The starting design is a 123-residue nanobody, modelled against helices of a DUF1476 domain-containing protein from Hyphomicrobiales. All structures and binding effects described here come from computation, not experiment.

Target: MTTFDKREEAFEKQFVMDEELKFKAAARRNRLLGLWAAERLGLAGTEADSYARQVVVAEFDEGGDNAVVAKVNGDLAAKGVNPGEEEIRARMDELMAKAVAQVKAGL

Starting nanobody: QVQLQESGGGLVQAGGSLRVSCAASGRTSSILQVAWFRQAPGKEREFLAAMVLRAYTKYGDSVRGRFTISRDYAKNSVDLQLDGLRPEDTAVYYCAAGDNIDLDWGPGGFDYWGQGTQVTVSS

Residues are numbered sequentially along each chain, not by an antibody scheme. The nanobody's CDR2 covers the target's F23 and F60 with V52, L53, A55 and Y56, while Y56 and K58 make polar contacts with target E20. In CDR3, I101 lies against target R31 and V56, and L103 against F23. In CDR1, the backbone of S30 hydrogen-bonds to target R53. Each trial edits the baseline, the best design so far, which is initially this one.

What happens with S30D, I31Y and Y56I, given that S30 bonds to target R53, I31 has no steady contact, and Y56 touches target E20 and F23? Predicted affinity decreases, and the baseline stays. The model cannot place the variant reliably. Losing the ring and hydroxyl at 56 may matter, but the three edits cannot be separated.

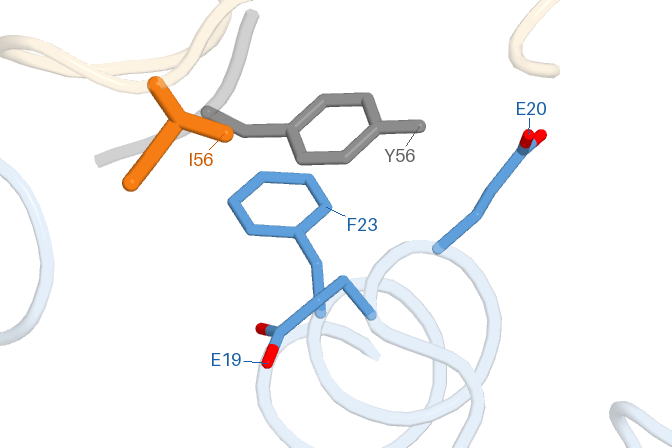
Y56I near target E19, E20 and F23, with the old side chain gray, the new one orange and target residues blue. Only one of the repeated predictions is pictured each time, with dashes for its possible hydrogen bonds; the text counts only contacts that most of the models share.

S30 bonds to target R53, D99 grazes that arginine, and I101 meets target R31 and V56: what do S30L, D99W and I101M do? The modelled interaction gets stronger, making this the baseline. W99 spreads across target R53, V56 and V57, M101 meets A27 and R31, and L30 only brushes R53. Binder L32 gains target F23 and binder R54 bonds to the backbone of target D61, although K58 loses its salt bridge. Tryptophan plausibly covers the valines and the arginine's hydrocarbon stem better than aspartate can, though no edit is isolated.

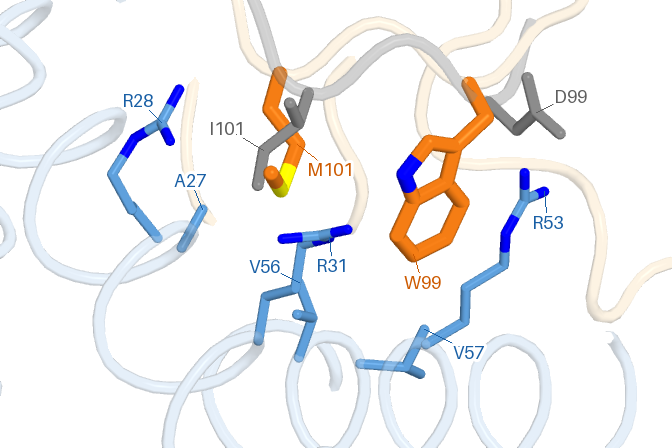
I101M and D99W with target A27, R28, R31, R53, V56 and V57.

How do L53V and Y56R fare, where L53 rests against target V57 and F60, and Y56 against E20? Predicted affinity is far lower, and no dependable pose emerges. Arginine might seem a natural partner for glutamate, but the pair of edits removes a ring and shortens a hydrophobic side chain, and either loss could be costly.

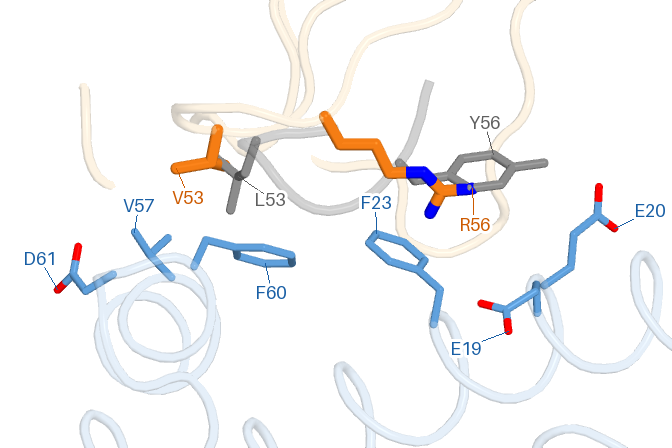
L53V and Y56R with target E19, E20, F23, V57, F60 and D61.

What follows from T57I, W99D and D102P, when T57 has no steady contact, W99 covers target R53, V56 and V57, and the backbone of D102 bonds to target K24? The combination is computed to be unfavorable. I57 finds no partner, D99 merely grazes R53, and P102 hardly reaches K24. The K58 salt bridge returns and binder L103 takes up a backbone bond to K24, but these apparently do not make up for the lost tryptophan surface.

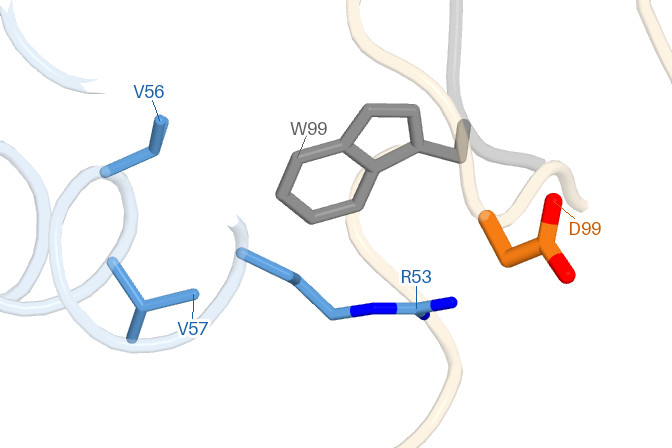
W99D beside target R53, V56 and V57.

Suppose W99D instead accompanies D102A, at the residue bonded to target K24, and G109A, at a position with no steady contact: what then? Predicted affinity decreases. D99 again only skims R53, neither alanine engages the target, and M101 loses A27 and R31, while CDR1 gains backbone bonds to R53. These two trials suggest that W99 is valuable, but both also replace D102.

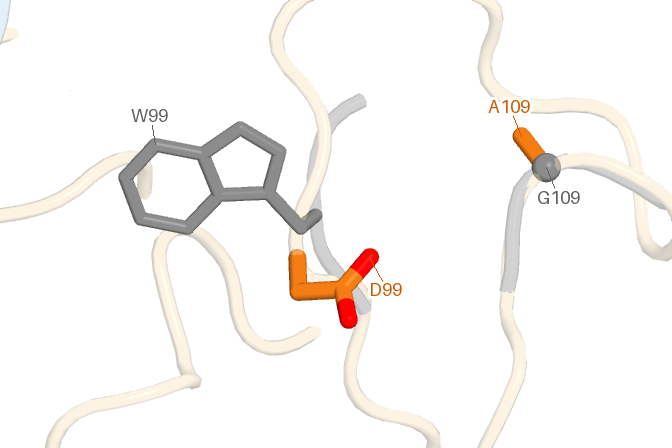
W99D and G109A, with no target residue close enough to be drawn.

Binder L32 lies against target F23, so what does L32Y do alone? It is favored by the calculation and joins the baseline. Y32 itself only lightly contacts target F23, A27 and V56. Elsewhere, K58 regains its salt bridge to E20, D102 forms one with R28 and M101 reaches V56, while binder R54 loses its hold around target F60 to E62. The larger ring may work indirectly, by changing how the loops settle.

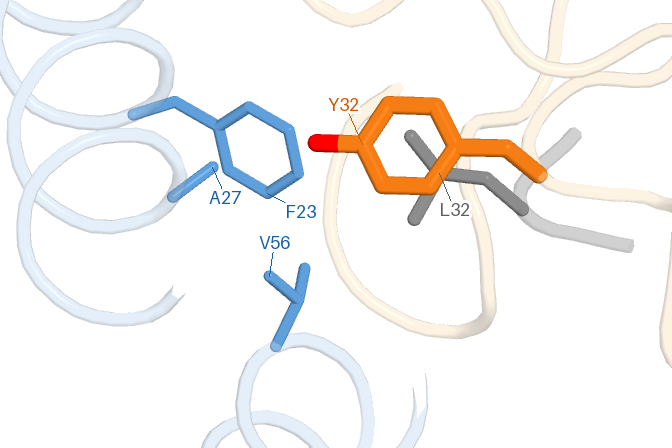
L32Y among target F23, A27 and V56.

What is the effect of L30E, A55Y and W99Y, where L30 brushes target R53, A55 touches F60, and W99 spans R53, V56 and V57? The modelled interaction gets much weaker, and the pose becomes uncertain. A ring at 55 may crowd the target's phenylalanines, or tyrosine may cover too little at 99; the added charge at 30 could also contribute.

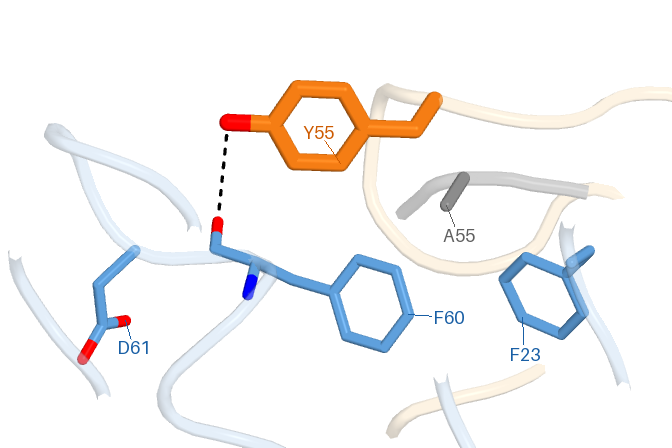
A55Y near target F23, F60 and D61.

Given the light contacts of Y32 with target F23, A27 and V56, how does Y32D fare? It is computed to be strongly unfavorable, with no trustworthy placement on the target. All three neighbors are nonpolar, so aspartate would probably shed water without finding a compensating partner. Even a lightly contacting position can be selective about chemistry.

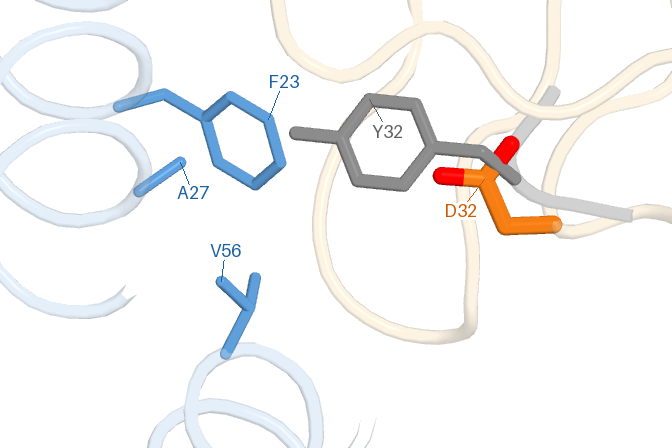
Y32D with target F23, A27 and V56.

Binder R54 now just skims target F60 and D61: what comes of R54S? Predicted affinity is essentially unchanged, and the baseline keeps arginine. Serine makes no steady contact, which suggests that the arginine contributes little here despite the acidic residues nearby.

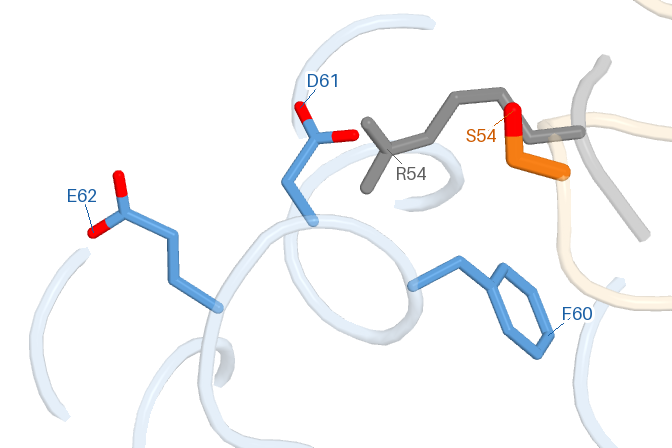
R54S near target F60, D61 and E62.

What about R54Y, replacing the same lightly engaged arginine? The calculation disfavors it. Tyrosine, like serine, has no lasting contact with the target, so the contacts do not explain the difference between them.

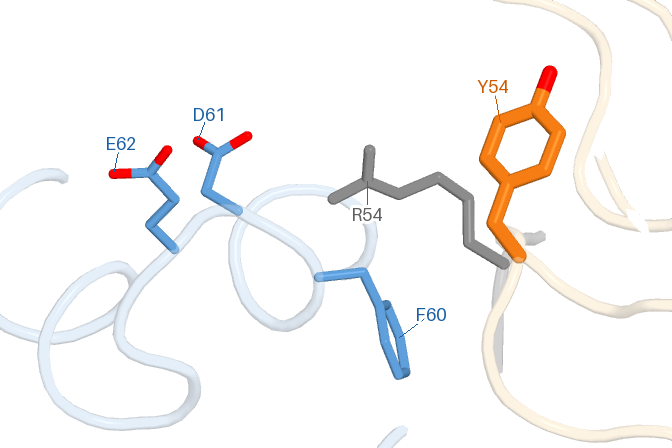
R54Y near target F60, D61 and E62.

L53 touches target V57 and F60, and M101 touches A27, R31 and V56: how do L53W and M101I change things? Predicted affinity increases, and both edits are carried forward. W53 keeps V57 and F60, while I101, the original residue, keeps A27 and R31. Binder Y32 now settles against V56 and F60, and V52 also reaches F60, although D102 loses its backbone bond to K24. A fuller hydrophobic cluster around F60 is a likely reason, but the credit belongs to the pair.

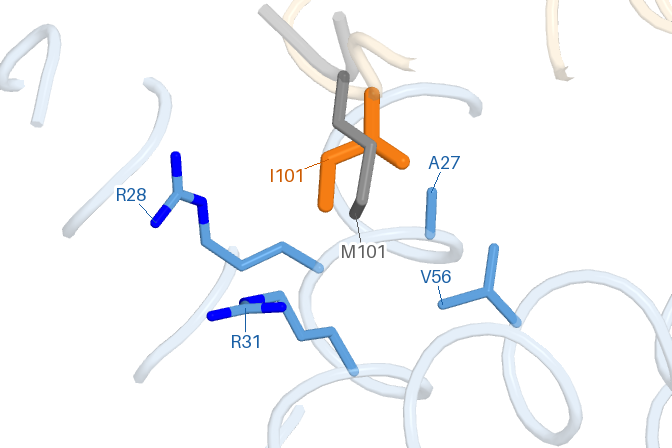
M101I with target A27, R28, R31 and V56.

What results from W53V, A55F and Y56I, when W53 covers target V57 and F60, A55 meets F23 and F60, and Y56 contacts F23 and hydrogen-bonds to E20? Predicted affinity falls sharply. V53 and F55 retain only F60, I56 retains only F23, and binder Y32 and V52 both lose F60. All three replacements are hydrophobic, so the trouble probably lies in their shapes and the lost contact with E20.

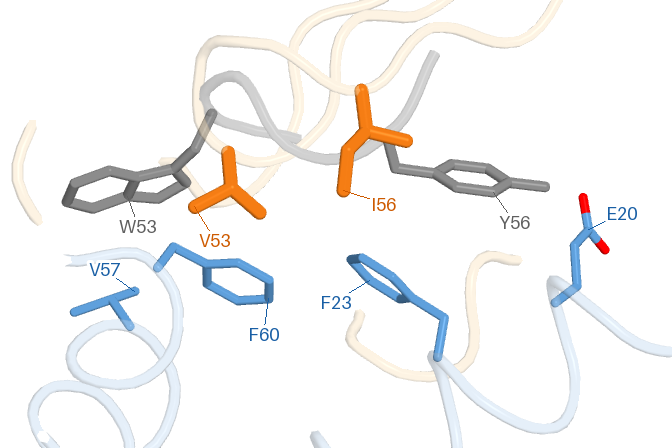
Y56I and W53V with target E20, F23, V57 and F60.

Binder W105 only grazes target E20, so what does W105N do? The modelled interaction gets weaker. N105 makes no steady contact, Y32 and V52 lose target F60, and A55 loses F23, though Y32 gains V57. These changes in other loops suggest that the tryptophan helps hold the binding surface in position.

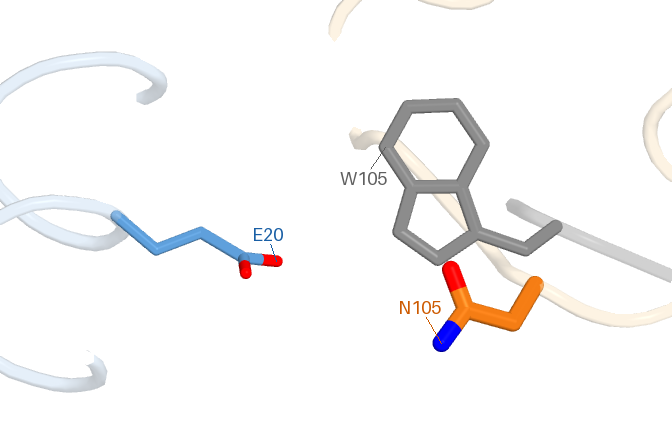
W105N near target E20.

How do R54N, A55K and Y56F fare, where R54 has no steady contact, A55 touches target F23 and F60, and Y56 touches F23 and bonds to E20? Predicted affinity is higher, and this becomes the baseline. N54 remains unengaged, K55 lies against both phenylalanines, and F56 stays against E20 and F23. The hydroxyl is gone, but binder W105 now hydrogen-bonds to E20. Lysine's flexible stem may cover the rings while its charge stays in water, though no single edit is shown to be responsible.

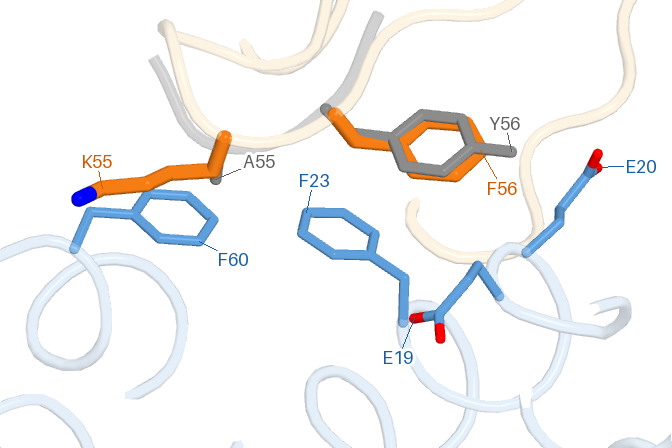
Y56F and A55K with target E19, E20, F23 and F60.

V52 and K55 both contact target F23 and F60, and W53 contacts V57 and F60: what happens with V52Y, W53L and K55W? The set is strongly disfavored by the calculation, which gives no reliable pose. Leucine at 53 was accommodated in earlier baselines, so crowding from the two new rings is the more tempting explanation, though it remains an inference.

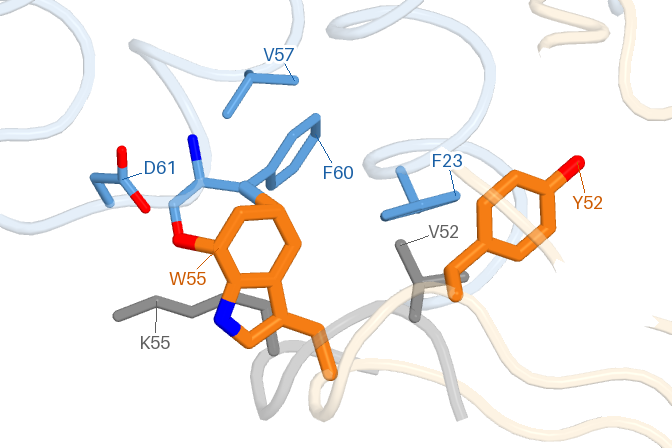
K55W and V52Y with target F23, V57, F60 and D61.

What do F56L and D102I do, given that F56 rests against target E20 and F23 and D102 forms a salt bridge with R28? Predicted affinity decreases greatly, and the binder's position is left unresolved. Isoleucine cannot pair with the arginine's charge, and leucine lacks a flat aromatic face. Either loss, or both, may account for the result.

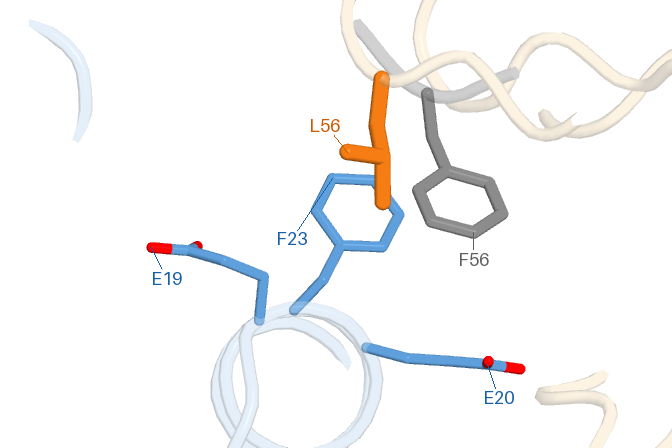
F56L with target E19, E20 and F23.

Y32 touches target V56 and F60, W53 touches V57 and F60, and K58 pairs with E20: what is the effect of Y32I, W53A and K58R? Together they are computed to be very unfavorable. R58 preserves the salt bridge, I32 meets F23, V57 and F60, and A53 keeps only F60. Binder L30 gains contacts, but V52 loses F60, W99 loses V57 and I101 loses R28. Removing two large rings probably loosens the hydrophobic cluster.

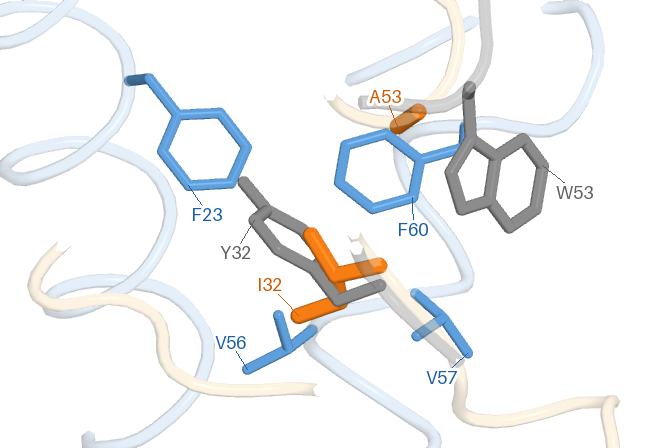
Y32I and W53A with target F23, V56, V57 and F60.

Binder V52 sits against target F23 and F60, so how does V52L fare? Predicted affinity is much lower, and the model finds no convincing pose. Leucine adds just one carbon but branches farther from the backbone, which suggests a tight space suited to valine's compact shape.

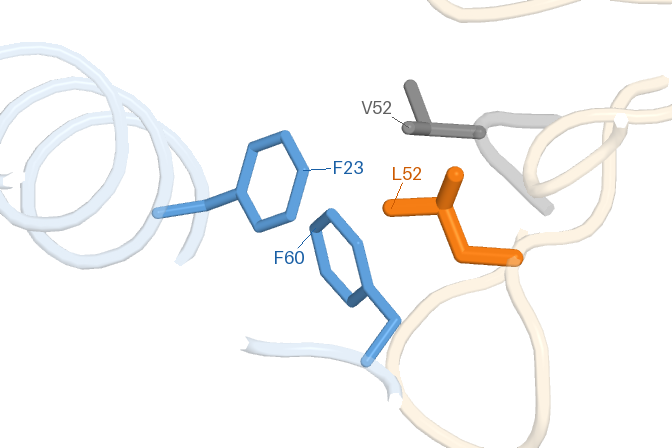
V52L beside target F23 and F60.

The best design overall is the baseline completed by R54N, A55K and Y56F, which also carries S30L, L32Y, L53W and D99W. Its interface is modelled with confidence, and its predicted affinity is far higher than that of the start.

Final nanobody: QVQLQESGGGLVQAGGSLRVSCAASGRTSLIYQVAWFRQAPGKEREFLAAMVWNKFTKYGDSVRGRFTISRDYAKNSVDLQLDGLRPEDTAVYYCAAGWNIDLDWGPGGFDYWGQGTQVTVSS

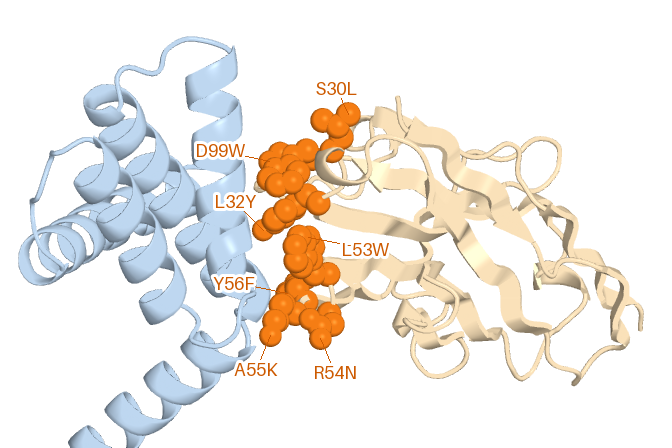
The whole final complex, with the target pale blue, the binder pale orange and side chains that differ from the start as orange spheres.

The predictions favor a binder that closely covers the target's F23, V56, V57 and F60. That cover comes from aromatic rings at binder positions 32, 53, 56 and 99, a compact valine at 52 and a lysine stem at 55, with I101 and L103 extending it along the helix from target F23 to R31. Around it, the favored design pairs binder K58 and W105 with target E20, and binder D102 with target R28. The clearest things to avoid, each tested alone, are aspartate at 32, leucine at 52, asparagine at 105 and tyrosine at 54, a position that otherwise tolerates small polar residues. On evidence from combined edits only, the predictions also disfavor rings at 52 or 55, smaller residues at 53 or 99, nonaromatic residues at 56, and loss of the aspartate at 102.